A phenylalanine flanked by two tyrosines stands out from the binding site of the target, a DUF4911 domain-containing protein from Geobacter. Leucines and glutamates make up much of the surrounding surface.

Target sequence: MTAPREAFRSFQVARKDIAYLHFVLESYEGLAVLSSADKSNGTVTVRYPSDLTETVNELLTALGTEIALKKVQGDGKQEICSTR

The starting design was a 94-residue minibinder that met this site with its first three helices.

Starting sequence: HHRLYVKLLKNPKFRRFRRFAFSQGLSEEESRAMARFIRRLQRALEREPDRLEEAVREALEELRKDPTFSKAEEIFEAFGVEDFVEILEKVRSQ

In silico complex, binder last:
């Protein structure tokens, strides 16, 4: 009950926009965090509590009007965390 | 309220503020201070909707006094109390 389940979304983002994405996510702490970023191919992964999925989807859609967030194939199905 | 976070992010003037602040080259410490300021605005909207101007002034003062934040003059010369009150009023009315 007190241990929230995690969900993940991955995007391709231009390298120059990764810092902005990080800044935005820090401004809304407790909603979503940048869990990894691969600068060589511009892939970032955003981690968030699974019960906030709808809200995070809205946030990412809104942010997508500012920077290009290209969905990784099948990213809408990554709500279930598989890490131990 | 997490929905207020998204409404605030969507507001065009708040987006201009956010991008301007980022363009000043915030350090990690400064980004955390800005995050606290933004969360204070969110709390004002949730808990103090009848006194937004006072709450904005308090939030700005807290950030101006924060020893880790060095960009207050540049940012708050461009965006003042009236701008943040307008933003919060519009978000509240949505």
């Amino acid at each position: 009950m007190t241990a929230p389940r995690e969900a993940f979304r991955s995007f391709q983002v231009a390298r120059k926009d990764i810092a902005y994405l990080h800044f935005v996510l820090e401004s809304y702490e407790g909603l979503a965090v940048l869990s990894s970023a691969d600068k060589s191919n511009g892939t970032v992964t955003v981690r968030y509590p699974s019960d906030l999925t709808e809200t995070v989807n809205e946030l990412l859609t809104a942010l997508g009007t500012e920077i290009a967030l290209k969905k990784v194939q099948g990213d809408g199905k990554q709500e279930i965390c598989s890490t131990r | 309220h997490h929905r207020l976070y998204v409404k605030l992010l969507k507001n065009p003037k708040f987006r201009r503020f956010r991008r301007f602040a980022f363009s000043q080259g915030l350090s990690e410490e400064e980004s955390r201070a800005m995050a606290r300021f933004i969360r204070r605005l969110q709390r004002a909207l949730e808990r103090e909707p009848d006194r937004l101007e006072e709450a904005v002034r308090e939030a700005l003062e807290e950030l101006r006094k924060d020893p880790t934040f060095s960009k207050a003059e540049e940012i708050f010369e461009a965006f003042g109390v009236e701008d943040f009150v307008e933003i919060l009023e519009k978000v509240r009315s949505q």

All structures and binding effects described here, however plausible, were computed rather than measured. Each mutant of the binder was made from the working design, meaning the best one so far, and compared with it.

## Mutant 1: Y5→A

Once Y5→A was in the sequence, predicted affinity was about unchanged. In binder helix 1, Y5 had rested against target Y28 and L31, and alanine kept only the contact with Y28. The large ring therefore seemed to contribute little, although the mutation was not carried forward.

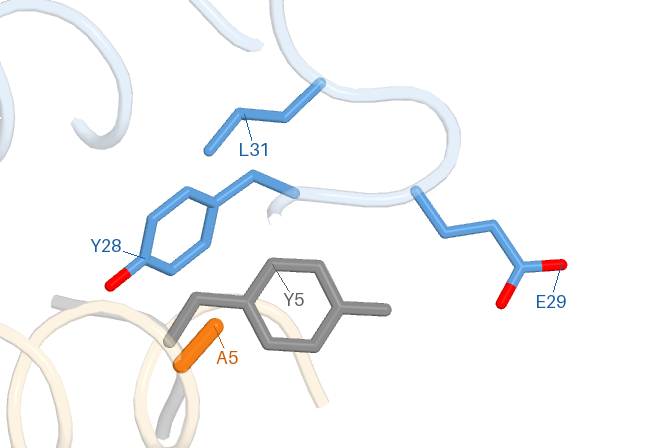
Y5→A beside target Y28, E29 and L31, with the old side chain in gray, the new one in orange and target residues in blue. Dashes in these pictures mark polar contacts in a single prediction; a bond that most other predictions lack is treated as absent in the text.

## Mutant 2: I38→Y and R39→M

Together, I38→Y and R39→M made predicted binding weaker. In helix 3, I38 had lain against target S27 and Y28, whereas the bulkier tyrosine met F23 and S27. Methionine gave up the contact between binder R39 and target E29, while binder S31 gained one with target F23. Either a poorly fitting ring or the loss of a positive charge beside a glutamate could account for the decline.

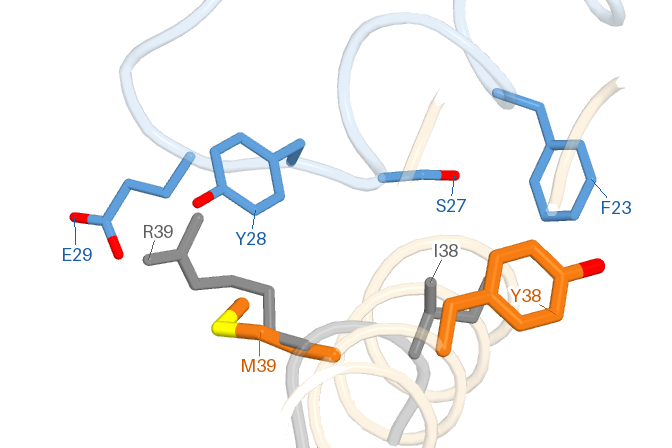
I38→Y and R39→M with target F23, S27, Y28 and E29.

## Mutant 3: F14→M and R18→Y

When the binder carried F14→M and R18→Y, its computed affinity for the target fell. In helix 2, R18 had formed a hydrogen bond to target Y20 and a salt bridge with E66. Tyrosine made neither, settling against target F23 and V24. Binder F14 had only grazed target Y28, and methionine found no lasting partner. Losing the arginine's polar bonds was a plausible cause, but the two mutations were not tested separately.

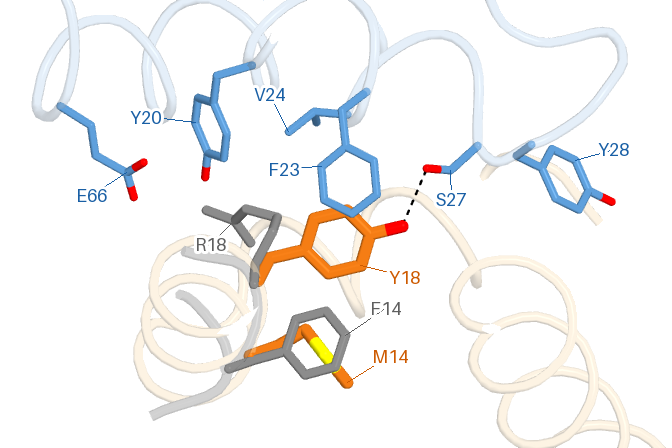
R18→Y and F14→M with target Y20, F23, V24, Y28 and E66.

## Mutant 4: R15→L and R19→E

With R15→L and R19→E in helix 2, predicted affinity was much lower. Leucine still touched target E66, as R15 had. Binder R19, however, had leaned on target Y20 and formed a salt bridge with E66, and its replacement lost both while bringing a negative charge close to E66. Repulsion between the two glutamates probably contributed. Binder H2 also lost its hold on target L31 and L52.

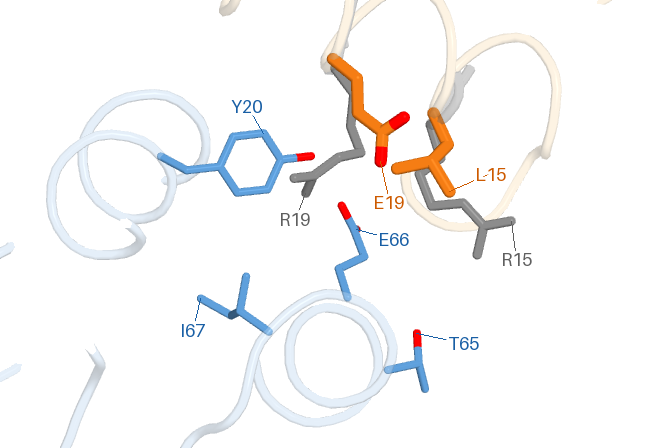
R19→E and R15→L with target Y20, T65, E66 and I67.

## Mutant 5: M34→I

M34→I made modelled binding stronger. At this helix 3 position, both methionine and isoleucine sat against target F23, but the branched, less flexible isoleucine may have fitted the ring better. Elsewhere, binder Y5 gained a backbone hydrogen bond to target Y28 and binder R18 reached target V24, while binder Q42 drew away from Y28. This mutant became the working design.

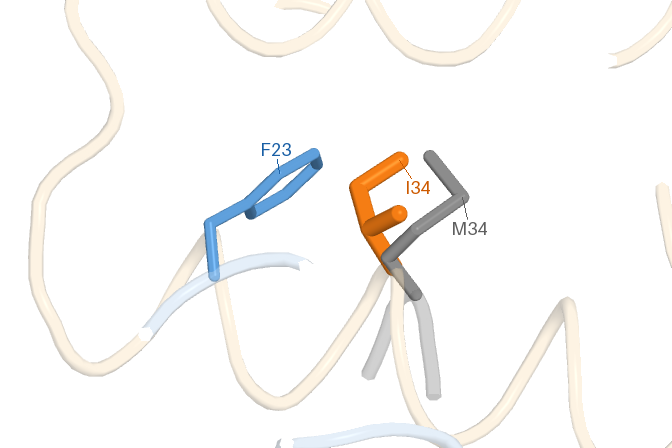
M34→I beside target F23.

## Mutant 6: F22→L and I34→V

With the binder carrying F22→L and I34→V, its predicted affinity fell sharply. F22 in helix 2 had spanned target A19, Y20 and F23, and leucine no longer reached A19. Valine still met target F23, but binder L26 lost its contact with that ring. Shrinking two side chains around the same target residue probably loosened the hydrophobic packing, though each mutation's share was unknown.

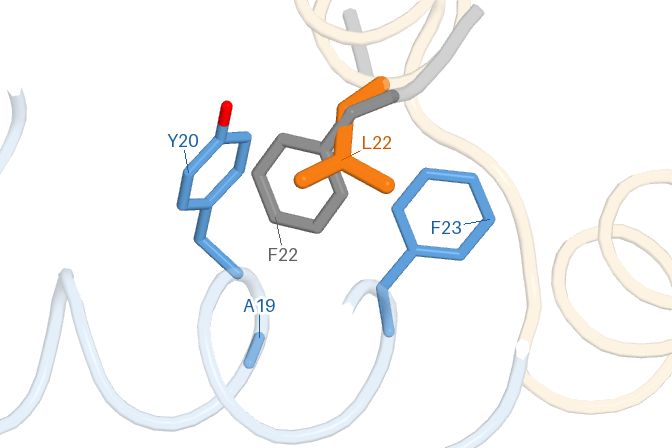
F22→L with target A19, Y20 and F23.

## Mutant 7: Q42→W

Once Q42→W was in place, computed affinity was lower. The helix 3 glutamine had only brushed target S27 and Y28, and tryptophan made equally faint contact with Y28 and E29. Binder R3 gained a salt bridge with target E58, while binder R18 lost target V24. These small shifts did not clearly explain the decline.

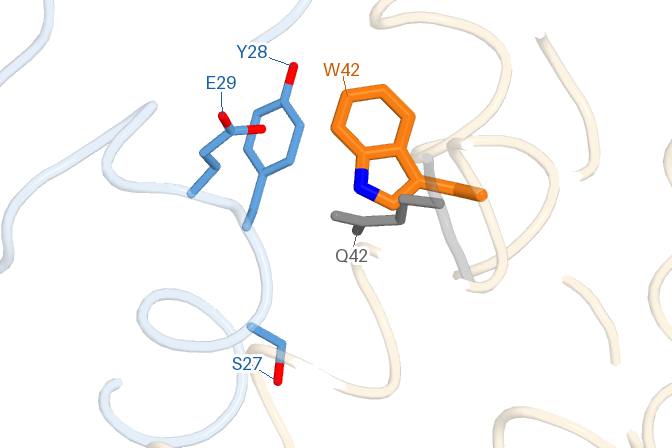
Q42→W with target S27, Y28 and E29.

## Mutant 8: K10→E

K10→E made no real difference to predicted binding. Lysine and glutamate both touched target A62 from helix 1, suggesting that this contact did not depend on charge. New contacts from binder R3 to target E58 and from binder L9 to target A62 brought no net benefit, and the working design kept K10.

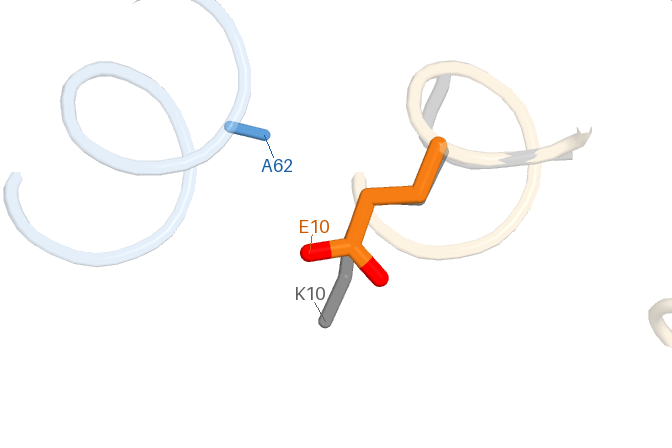
K10→E beside target A62.

## Mutant 9: I34→M and E73→D

When the binder carried I34→M and E73→D, its modelled affinity dropped. Position 73, in helix 5, had no stable target contact with either side chain. Methionine still met target F23, but the backbone hydrogen bond to target Y28 and the contact with V24, both gained with isoleucine, disappeared. This mirrored mutant 5 and supported a preference for isoleucine at binder position 34.

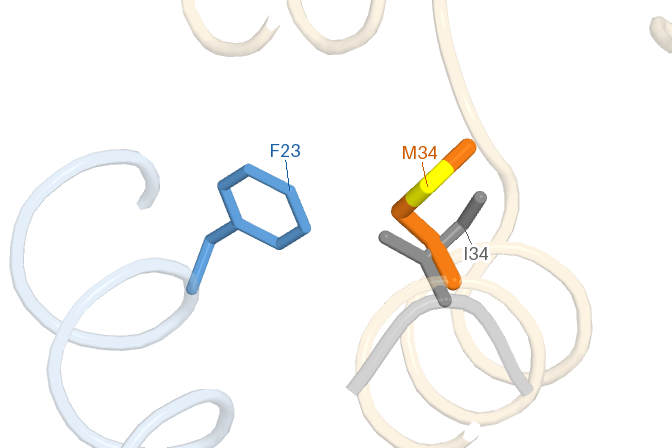
I34→M beside target F23.

## Mutant 10: Y5→A and L9→F

With Y5→A and L9→F in helix 1, predicted affinity was higher. L9 had touched target Y28 and L59, and phenylalanine kept both while extending to V24, A62 and L63. Binder A5 retained the backbone hydrogen bond to target Y28, and binder K10 gained a salt bridge with target E58.

Since Y5→A alone had been neutral in the starting design, the gain probably came from the larger ring at position 9 filling a hydrophobic hollow between the target's helices. Both mutations joined I34 in the working design.

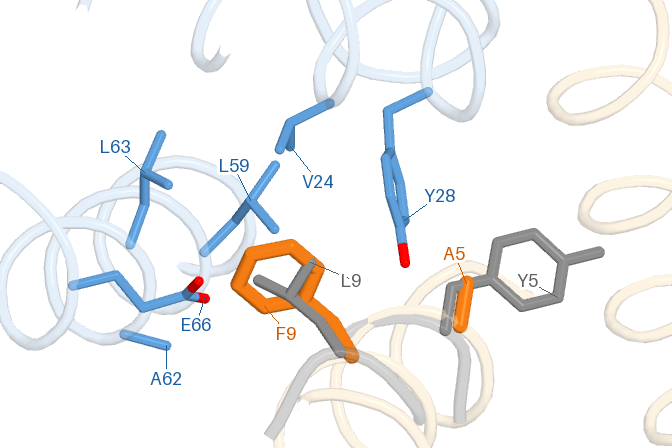
L9→F and Y5→A with target V24, Y28, L59, A62 and L63.

## Mutant 11: S31→L and Q42→I

S31→L and Q42→I, both in helix 3, left computed binding much the same. Leucine touched target F23 as serine had. Binder Q42 had by now acquired a hydrogen bond to the backbone of target S27, which isoleucine traded for nonpolar contact with Y28. Elsewhere, binder F9 gained a backbone hydrogen bond to target Y28, while binder L26 lost target F23. Gains and losses may have cancelled, and neither mutation was kept.

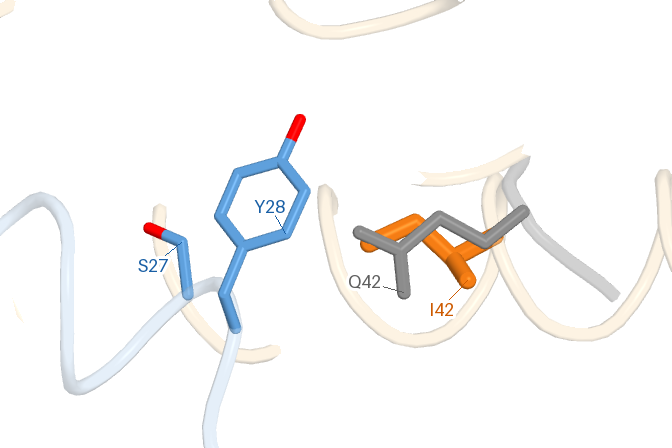
Q42→I with target S27 and Y28.

## Mutant 12: R15→Y and E28→F

In a binder carrying R15→Y and E28→F, predicted affinity fell steeply. Tyrosine stayed against target E66 but lacked the arginine's complementary charge. Binder E28, in helix 3, had made no lasting contact, and phenylalanine there only skimmed target H22. A lost positive charge and a poorly buried ring were both possible costs, although the contacts alone did not explain so large a drop.

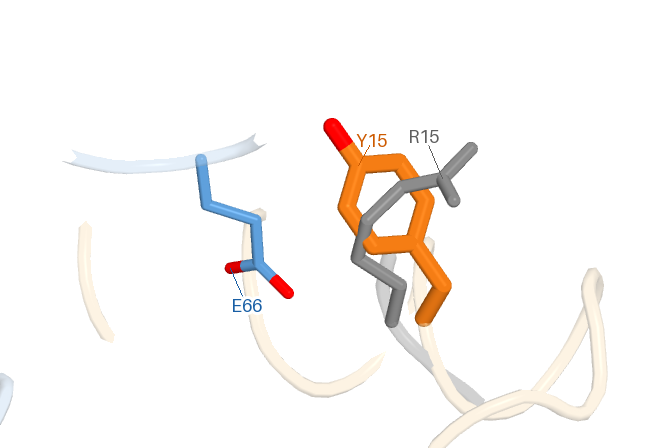
R15→Y beside target E66.

## Mutant 13: A5→E

After A5→E was introduced, modelled affinity was essentially unchanged. Glutamate preserved the backbone hydrogen bond to target Y28 and added some packing against it. Tyrosine, alanine and glutamate had all supported this bond, which may explain why the position was so tolerant. The working design kept alanine.

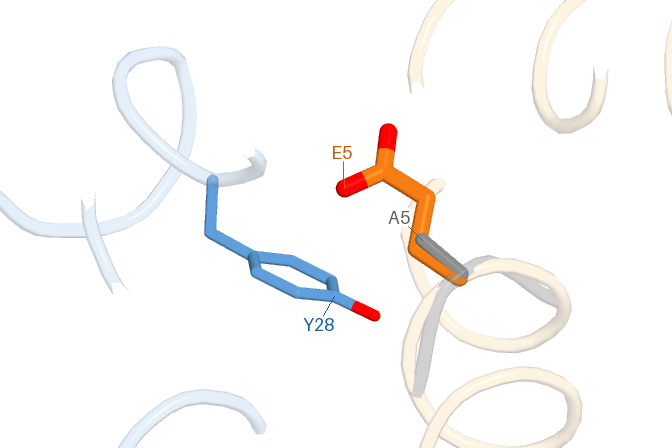
A5→E beside target Y28.

## Mutant 14: L26→F and Q42→S

L26→F and Q42→S made predicted binding weaker. From the loop between helices 2 and 3, L26 had nestled against target F23, which the larger phenylalanine hardly reached. Serine, presumably too short, lost the glutamine's hydrogen bond to the backbone of target S27. The salt bridge from binder K10 to target E58 also disappeared. Either mutation, or both, could have been responsible.

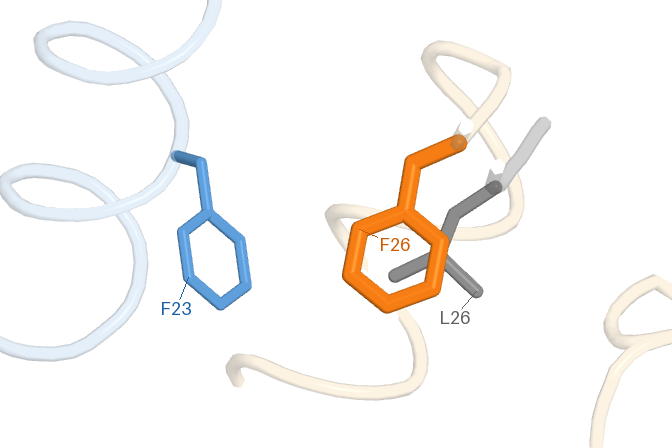
L26→F beside target F23.

## Mutant 15: S31→L

When the binder carried S31→L alone, its computed affinity fell. Leucine kept the contact with target F23, but binder A5 lost its backbone hydrogen bond to target Y28, and binder V6 and R19 parted from target L59 and Y20, respectively. New contacts, including a salt bridge from binder R43 to target E29, apparently did not make up for this. The extra bulk may have shifted the binder, and Q42→I seemed to have offset that cost in mutant 11.

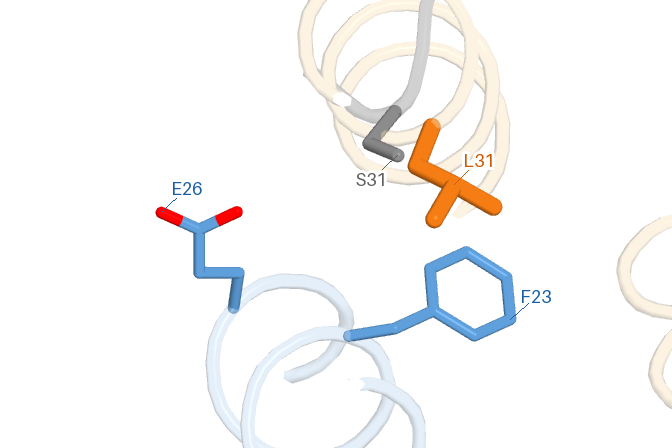
S31→L with target F23 and E26.

## Mutant 16: F22→Y

With F22→Y in the sequence, predicted affinity was about the same. Tyrosine preserved the ring's contacts with target A19, Y20 and F23 and added a hydrogen bond to the Y20 backbone. Binder R18 and R19 stopped packing against target Y20, perhaps cancelling the benefit. The working design kept F22.

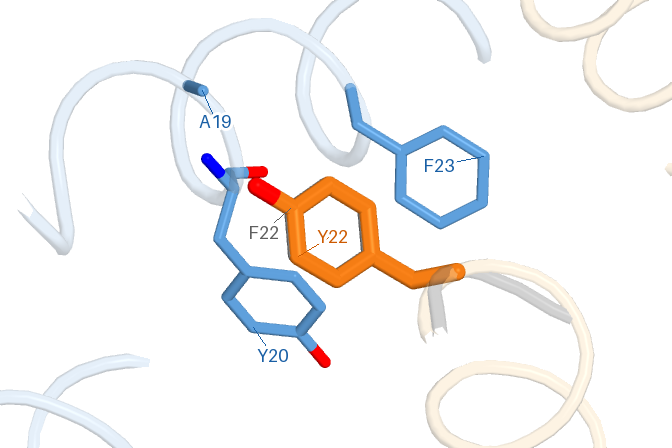
F22→Y with target A19, Y20 and F23.

## Mutant 17: F79→R

F79→R made no appreciable difference to modelled binding. Neither side chain at this binder loop position stayed in contact with the target, which was consistent with so large a chemical change having little effect. The mutation was not kept.

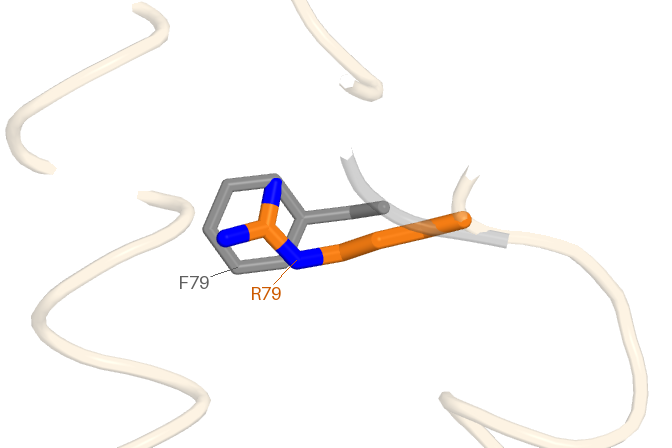
F79→R, with no target residue near enough to be drawn.

## The final design and what the target wants

The best design overall was mutant 10, which differed from the start by Y5→A, L9→F and M34→I. Its predicted binding was far stronger than that of the starting design, and its interface was modelled with confidence.

Final sequence: HHRLAVKLFKNPKFRRFRRFAFSQGLSEEESRAIARFIRRLQRALEREPDRLEEAVREALEELRKDPTFSKAEEIFEAFGVEDFVEILEKVRSQ

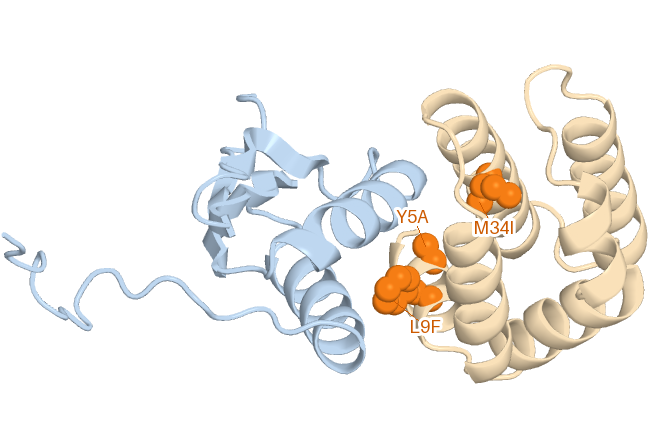
The final complex, with the target in pale blue, the binder in pale orange and the side chains changed by Y5→A, L9→F and M34→I as orange spheres.

The predictions favored well-fitted hydrophobic side chains at two patches. Binder position 9 did best with an aromatic ring among target V24, Y28, L59, A62 and L63. Around target F23, the preferred binder had an aromatic residue at 22, leucine at 26, a small serine at 31 and isoleucine at 34.

They also favored positive charge facing the target's glutamates, above all binder R15, R18 and R19 near target E66, along with binder R39 near target E29. Every mutant that removed one of these arginines was predicted to bind more weakly, though each carried two mutations. Binder I38 and Q42 completed the interface at target S27, while positions 5, 10 and 79 tolerated the replacements tried.

The predictions argued against placing an acidic residue beside target E66, shrinking binder positions 22 and 34 together, or putting leucine at 31 on its own. Large rings at binder positions 26, 28, 38 and 42 also appeared only in mutants with weaker predicted binding, although only the tryptophan at 42 was tested alone.